Reshaping a minibinder against a thymidylate kinase-like protein

The starting design was a 65-residue minibinder with two helices and three strands, modelled against a helical surface of a thymidylate kinase-like domain-containing protein from Candidatus Moranbacteria. All structures and binding effects described here were computed, not measured.

Target sequence: MNIFFHHHTLPRIALFATLRYMKCITFSGVDGSGKSTQLQMLREKLERENWNVAYFHATEFSLANKIARFFKGQKTFEPGKEKAVTKASFFSLIIRQKFLLIDIFRFHLFLRKLKKENCDYLLSDRYFYDSVINMEYLASGRYLLFLSFIDAFIPRPDLALYFDAMPENIMSRINPPEQGIEYLRTKQELFQKKIKDWNMTVIDASKEKEIIFQEITEKNND

Starting binder sequence: MTPEEKLARAPFHRRGDKVELQDPDGNVVVAFDLRDYDEEAQREIEGFARFFNDVWSAYLKAVLG

Co-folded model of the target and the binder:
């Protein structure tokens, strides 16, 4: 009995009763940390062992199109309108939080579909944890009361992997993120604050690919 | 209608067999067609829509004053 999503709300009780015998493994971290490589390696191993494996990508889960429309509205909040920009940025964060909670609920419906398909594993390329971190990054140190409320609705995976990559190592790659090293440092700090609360297994992304994979498979067997 | 008033509109609306998520201007962004779900999931969709509308209203009161 290792598949348990816990929520402290009415939807939690109903969802808990319907989610059985599926192990959810999530892969969080910045681009270039090796998370997608490890996800693919694990997927191939589990499929060779005849497990029914489902794939989920939090960013591609329809929210990206809605966020793109709100980003168009965010352009009207340029610095030349400082008071209006501050309040409009606040509204942009409100809208983003609204859609995040809706996506978490849509995910509960997706899990019902997976139960009908008798899935054994769900592998998540990024998760709502990544979405929370992105929201906190955009808040630039401002406290988002509603985001703490939203966090409580996130189903807890059976294994939450956080790929901790040194920002300097990511910046030394051929295609480093255009946001620069401070973006990477800030996101790393934000994730570090959540490791305990989200019960994340920290993966040292500097290790060799095969060594990391052995750690992941050993943790999955626990 | 002010931007605040548009934002405060209830996001979810029931339209026949559909529970619709609407943007502040009233356009349908996402629709849950209840005919695609069993009775338990239908109740959860309807319950979530009511819950979310109430929480959204309370949240906006807290942050906008």
């Amino acid at each position: 009995m290792n598949i348990f999503f816990h929520h402290h709300t009415l939807p939690r009780i109903a969802l808990f009763a319907t989610l059985r015998y599926m192990k959810c493994i999530t892969f969080s971290g910045v681009d270039g940390s090796g998370k997608s490589t490890q996800l693919q390696m694990l997927r191939e191993k589990l499929e060779r062992e005849n497990w029914n494996v489902a794939y989920f990508h939090a960013t591609e889960f329809s929210l990206a199109n809605k966020i793109a429309r709100f980003f168009k509205g965010q352009k009207t909040f340029e610095p030349g309108k400082e008071k209006a920009v501050t309040k409009a940025s606040f509204f942009s964060l409100i809208i983003r939080q609204k859609f995040l909670l809706i996506d978490i609920f849509r995910f509960h419906l997706f899990l019902r579909k997976l139960k009908k398909e008798n899935c054994d594993y769900l592998l998540s390329d990024r998760y709502f944890y990544d979405s929370v971190i992105n929201m906190e990054y955009l808040a630039s140190g401002r406290y988002l009361l509603f985001l703490s409320f939203i966090d409580a609705f996130i189903p807890r995976p059976d294994l939450a992997l956080y790929f901790d990559a040194m920002p300097e190592n990511i910046m030394s790659r051929i295609n480093p993120p255009e946001q620069g090293i401070e973006y990477l440092r800030t996101k790393q700090e934000l994730f570090q604050k959540k490791i305990k609360d989200w019960n994340m297994t920290v993966i040292d992304a500097s290790k060799e690919k095969e060594i990391i994979f052995q750690e992941i498979t050993e943790k999955n067997n626990d | 209608m002010t931007p605040e008033e548009k934002l405060a509109r209830a996001p979810f609306h029931r339209r026949g067999d559909k529970v619709e998520l609407q943007d502040p201007d009233g356009n349908v962004v996402v629709a849950f067609d209840l005919r695609d779900y069993d009775e338990e999931a239908q109740r959860e969709i309807e319950g979530f829509a009511r819950f979310f509308n109430d929480v959204w209203s309370a949240y906006l009161k807290a942050v906008l004053g």

The binder's second helix laid Ile45, Phe48, Phe51, Phe52, Val55, Trp56 and Tyr59 along a largely hydrophobic patch that included the target's Ile94, Leu101, Ile102, Phe105, Phe146 and Phe149. The strands added Phe12, Leu21 and Phe32, and the first helix reached the target's Phe91. At one edge, binder Glu40 and Glu44 formed salt bridges with target Arg112.

Each round altered the current lead, initially this design. The first changed leucine 60 to lysine in the second helix, and predicted affinity fell. Leu60 had only grazed the target's Ile94, yet the variant could not be placed reliably. A charge may have been unwelcome beside that nonpolar surface, and leucine stayed.

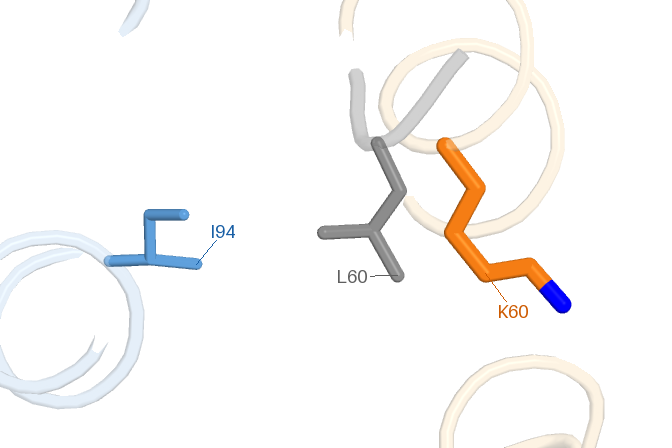
Leucine 60 to lysine near target Ile94, with the old side chain gray, the new one orange and the target blue. Each close-up shows one of several predicted models, with close polar atoms joined by dashes; the description keeps to bonds found in a majority of the models.

Round two replaced phenylalanine 48 with valine, which weakened the modelled interaction. From the second helix, Phe48 had rested against the target's Phe105, and without it no dependable binding mode emerged. Valine probably lacked the reach of the ring, and it also suits helices poorly. The replacement was dropped.

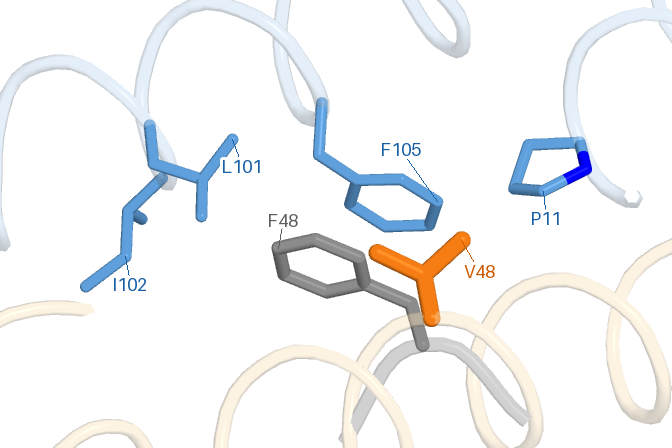
Phenylalanine 48 to valine, overlaid on the earlier pose near target Leu101, Ile102 and Phe105.

Round three combined glutamate 4 to tyrosine with phenylalanine 32 to valine and came out behind in the prediction. Glu4, in the first helix, had touched target Phe91, while Phe32, in the third strand, had covered target Phe105, Arg106 and Leu109. The variant's placement was uncertain. Losing such a well-surrounded ring was a plausible cause, but neither replacement was tested alone, and neither was kept.

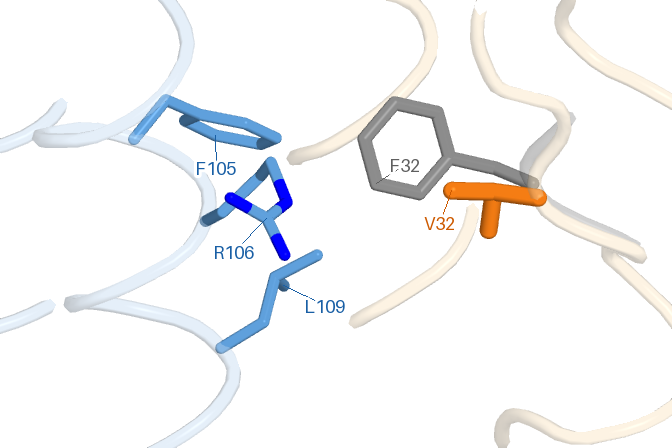
Phenylalanine 32 to valine, overlaid on the earlier pose near target Phe105, Arg106 and Leu109.

Round four changed valine 30 to tyrosine, and predicted affinity rose sharply. Val30, in the third strand, had made no consistent contact. Tyr30 reached the target's Leu63 and Arg106 and formed a hydrogen bond with the arginine, although binder Glu4 lost touch with target Phe91. Tyrosine likely suited this mixed site because it offered both a ring for packing and a polar hydroxyl. This became the current lead.

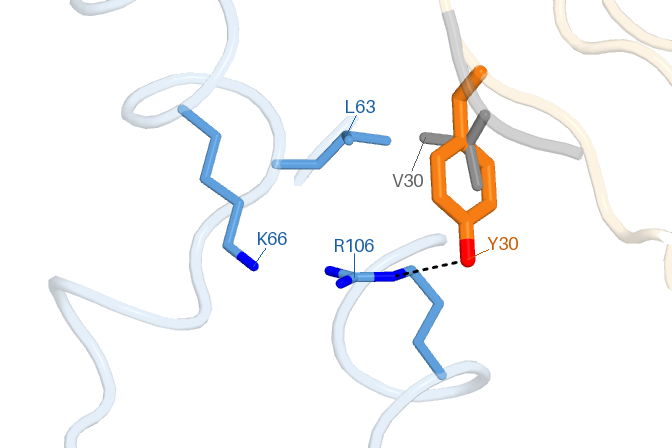
Valine 30 to tyrosine, with target Leu63, Lys66 and Arg106.

In round five, phenylalanine 52 to isoleucine was expected to hurt binding. From the middle of the second helix, Phe52 had spanned target Lys98, Leu101 and Ile102, whereas isoleucine retained only Leu101. Binder Leu64 gained target Phe91, but binder Val55 and Trp56 lost target Phe149 and Phe146, respectively, and the binder's Glu40 salt bridge disappeared. The shorter, branched side chain may have unsettled the helix's fit, and it was not retained.

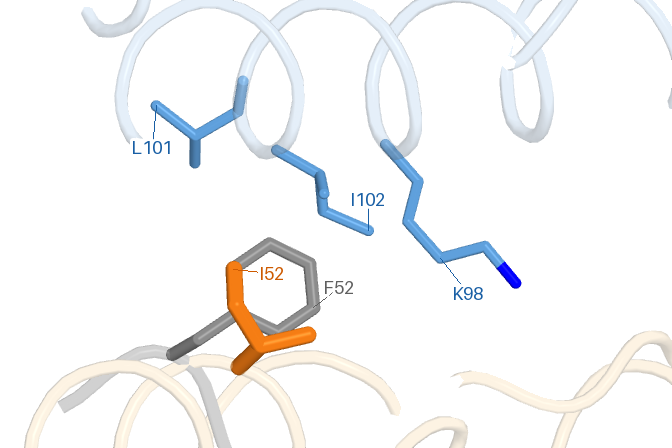
Phenylalanine 52 to isoleucine, with target Lys98, Leu101 and Ile102.

Round six, glutamate 44 to leucine, left predicted affinity about level. This second-helix position gave up its salt bridge with target Arg112 but still lay against target Phe105. The charge pair therefore seemed dispensable, at least with a nonpolar side chain beside that ring. The current lead kept Glu44.

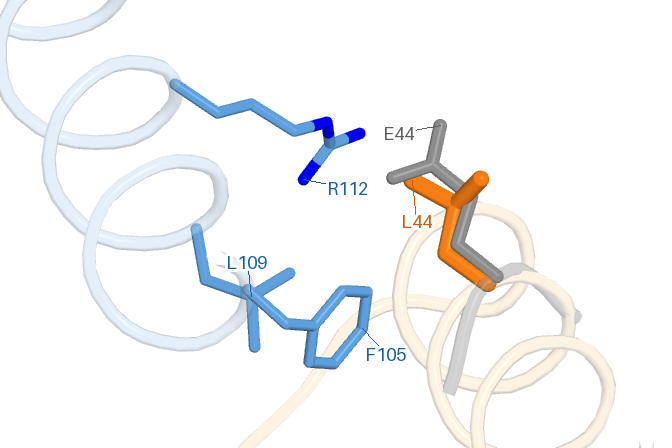
Glutamate 44 to leucine, with target Phe105, Leu109 and Arg112.

Round seven changed glutamate 46 to leucine, with little effect on the modelled interaction. Although this position belonged to the main binding helix, neither side chain steadily engaged the target, which probably explained the indifference. The current lead stood.

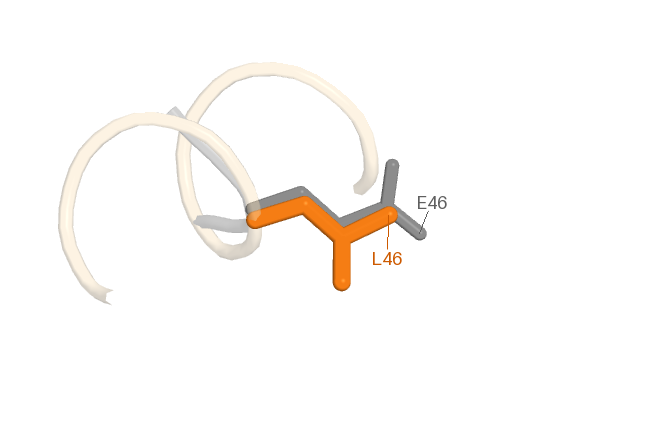
Glutamate 46 to leucine, with no target residue near enough to show.

Round eight tried phenylalanine 52 to methionine, which came out about even in the prediction and was not adopted. Like isoleucine, methionine kept only target Leu101, and binder Val55 and Trp56 suffered the same losses. Those missing contacts alone could therefore not explain round five. Here the binder's Glu40 salt bridge survived and its Leu7 gained target Ile95. Flexible, unbranched methionine may have fitted the helix more comfortably.

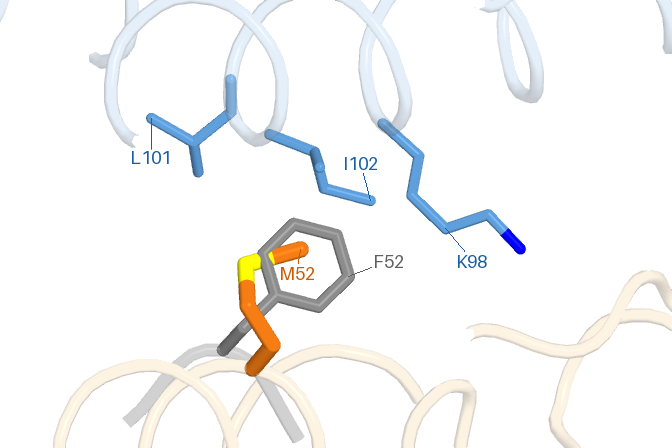
Phenylalanine 52 to methionine, with target Lys98, Leu101 and Ile102.

Round nine paired phenylalanine 52 to serine with valine 55 to isoleucine, and the modelled interaction became much weaker. Ser52 merely brushed target Ile102, while Ile55 held target Phe146 but lost Phe149. The binder's Glu40 salt bridge also went, and new contacts with target Phe70, Phe91 and Ile95 did not compensate. Small, polar serine probably left hydrophobic space unfilled, though Ile55 may have shared the blame. Both were discarded.

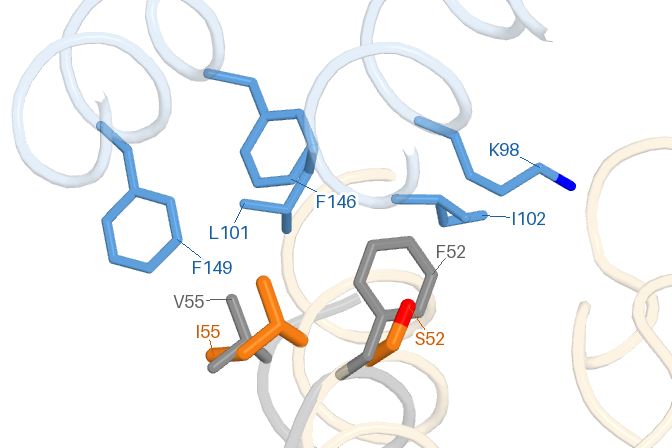
Phenylalanine 52 to serine and valine 55 to isoleucine, with target Lys98, Leu101, Ile102, Phe146 and Phe149.

Round ten introduced arginine 9 to tyrosine and aspartate 54 to isoleucine, which together were expected to help. Tyr9, in the first helix, lightly touched target Lys98 where arginine had had no regular partner. Ile54, in the second, lost aspartate's faint contact with target His8. Binder Glu4 and Leu7 gained target Ile95, and Leu7 made a backbone hydrogen bond with target Lys98, while binder Leu21 lost target Ile102. The first helix may have settled more closely, but neither replacement could be credited alone. Both entered the current lead.

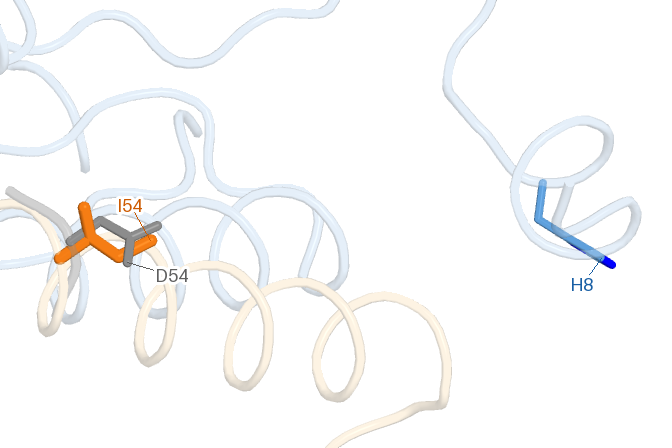
Aspartate 54 to isoleucine, with target His8.

With phenylalanine 48 to arginine and tyrosine 59 to arginine in round eleven, predicted affinity fell steeply. In the current lead, Phe48 contacted target Leu101, Ile102 and Phe105, while Tyr59 lay against target Ile94 and Phe146 and hydrogen-bonded to Gln97. The variant had no trustworthy placement and was set aside. Exchanging these rings for charges probably disrupted the hydrophobic face of the second helix, although their separate costs were unknown.

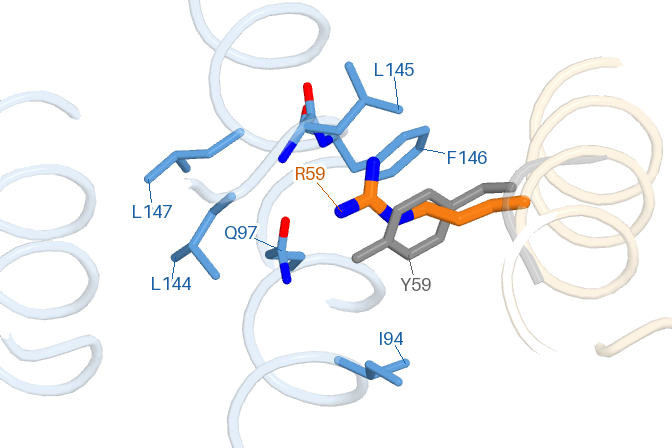
Tyrosine 59 to arginine, overlaid on the earlier pose near target Ile94, Gln97 and Phe146.

Round twelve changed proline 3 to glutamate and came out far behind in the prediction. Pro3 had no persistent target contact, and the variant's position was unresolved, so contacts did not explain the result. Proline may have helped define the start of the first helix, and it remained.

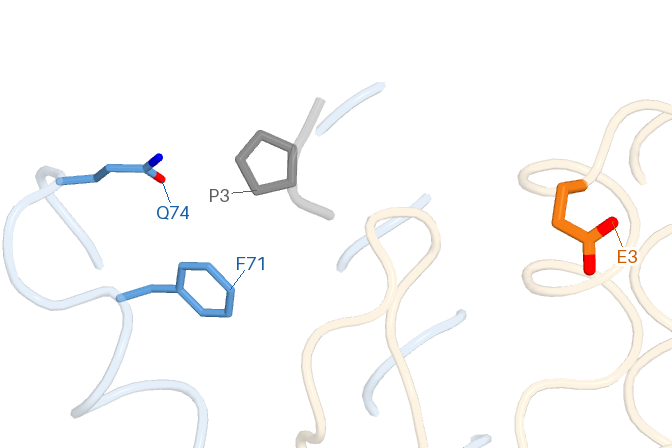
Proline 3 to glutamate, overlaid on the earlier pose near target Phe71 and Gln74.

Round thirteen joined proline 11 to threonine with glutamate 44 to leucine, and the modelled interaction grew stronger. In this background, neither residue at position 11 of the first strand steadily touched the target. Leu44 again kept target Phe105 and surrendered the salt bridge. Binder Leu7 gained target Phe71 but lost its backbone hydrogen bond, while binder Leu21 and Tyr59 lost target Lys98 and Ile94, respectively. These shifts offered no clear explanation. Since Leu44 alone had been neutral in an earlier lead, a backbone freed from proline may have mattered, perhaps together with the leucine. Both were carried forward.

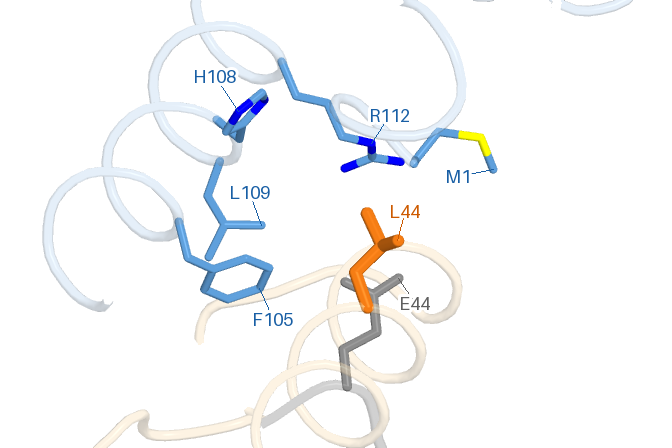
Glutamate 44 to leucine, with target Phe105, His108, Leu109 and Arg112.

In round fourteen, glutamate 5 to glutamine and valine 29 to proline barely moved predicted affinity. Gln5 preserved the first helix's contact with target Phe91, suggesting that this contact needed no charge. In the third strand, Pro29 lost valine's contact with target Phe99, which binder Leu7 picked up, possibly offsetting the loss. Neither replacement was adopted.

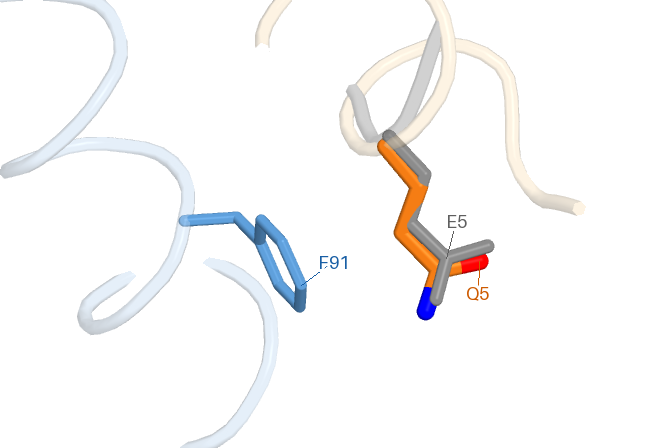
Glutamate 5 to glutamine, with target Phe91.

Round fifteen combined glutamate 4 to lysine with phenylalanine 52 to methionine, and the prediction was essentially a tie. Lys4 touched target Phe71 and Ile95 just as glutamate had, presumably through its hydrocarbon portion. Met52 again held only target Leu101, while binder Leu7 regained its backbone hydrogen bond with target Lys98 and binder Val63 met target Phe90. The current lead was unchanged.

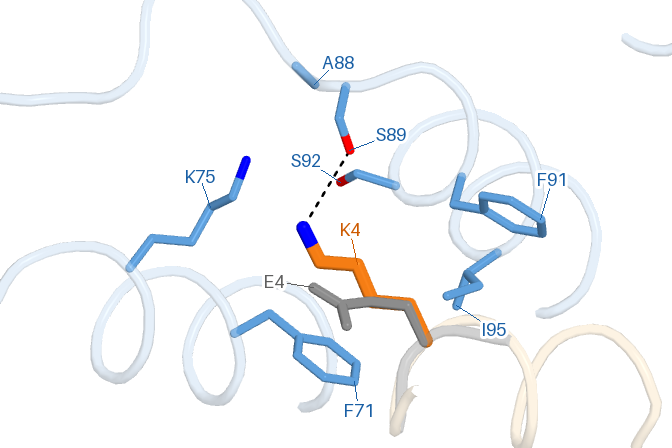
Glutamate 4 to lysine, with target residues including Phe71, Phe91 and Ile95.

Round sixteen, leucine 21 to lysine, was expected to hurt binding severely. Leu21 had extended from the second strand onto target Phe99, and the variant yielded no convincing complex. Lysine probably put a charge where nonpolar packing was needed, and it was rejected.

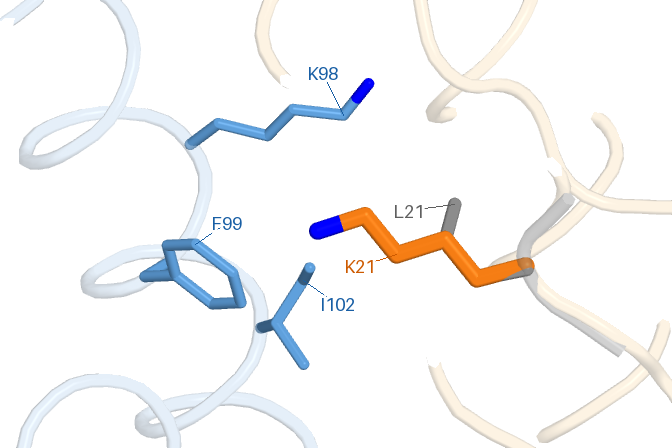
Leucine 21 to lysine, with target Lys98, Phe99 and Ile102.

The best design overall was thus the lead from round thirteen, carrying Tyr9, Thr11, Tyr30, Leu44 and Ile54. It came out far ahead of the start in the prediction, with a confidently modelled interface.

Final binder sequence: MTPEEKLAYATFHRRGDKVELQDPDGNVVYAFDLRDYDEEAQRLIEGFARFFNIVWSAYLKAVLG

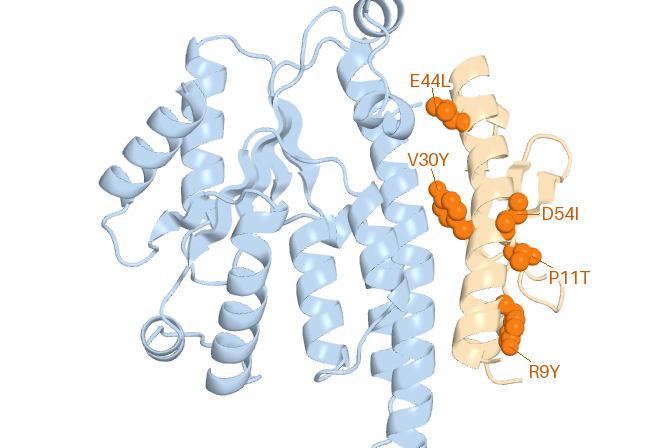
The whole final complex, with the target pale blue, the binder pale orange and side chains that differ from the start as orange spheres.

For this target, the predictions favored a broad hydrophobic face with a few polar anchors. On the binder's second helix, aromatic Phe48 covered target Leu101, Ile102 and Phe105, while Phe51, Val55, Trp56 and Tyr59 engaged the patch around target Phe146 and Phe149. Binder position 52 did best with phenylalanine or methionine. On the strands, the favored arrangement had nonpolar Leu21 against target Phe99, aromatic Phe32 against target Phe105 and Leu109, and Tyr30, the clearest single gain, packing and hydrogen-bonding at target Arg106.

The edges appeared more permissive, since binder positions 4, 5, 44 and 46 accepted changes of charge. The predictions argued against lysine at binder positions 21 and 60, valine at 48, isoleucine at 52 and glutamate in place of Pro3. Evidence from paired replacements also discouraged shrinking Phe32, putting serine at 52, or trading the rings at 48 and 59 for arginine.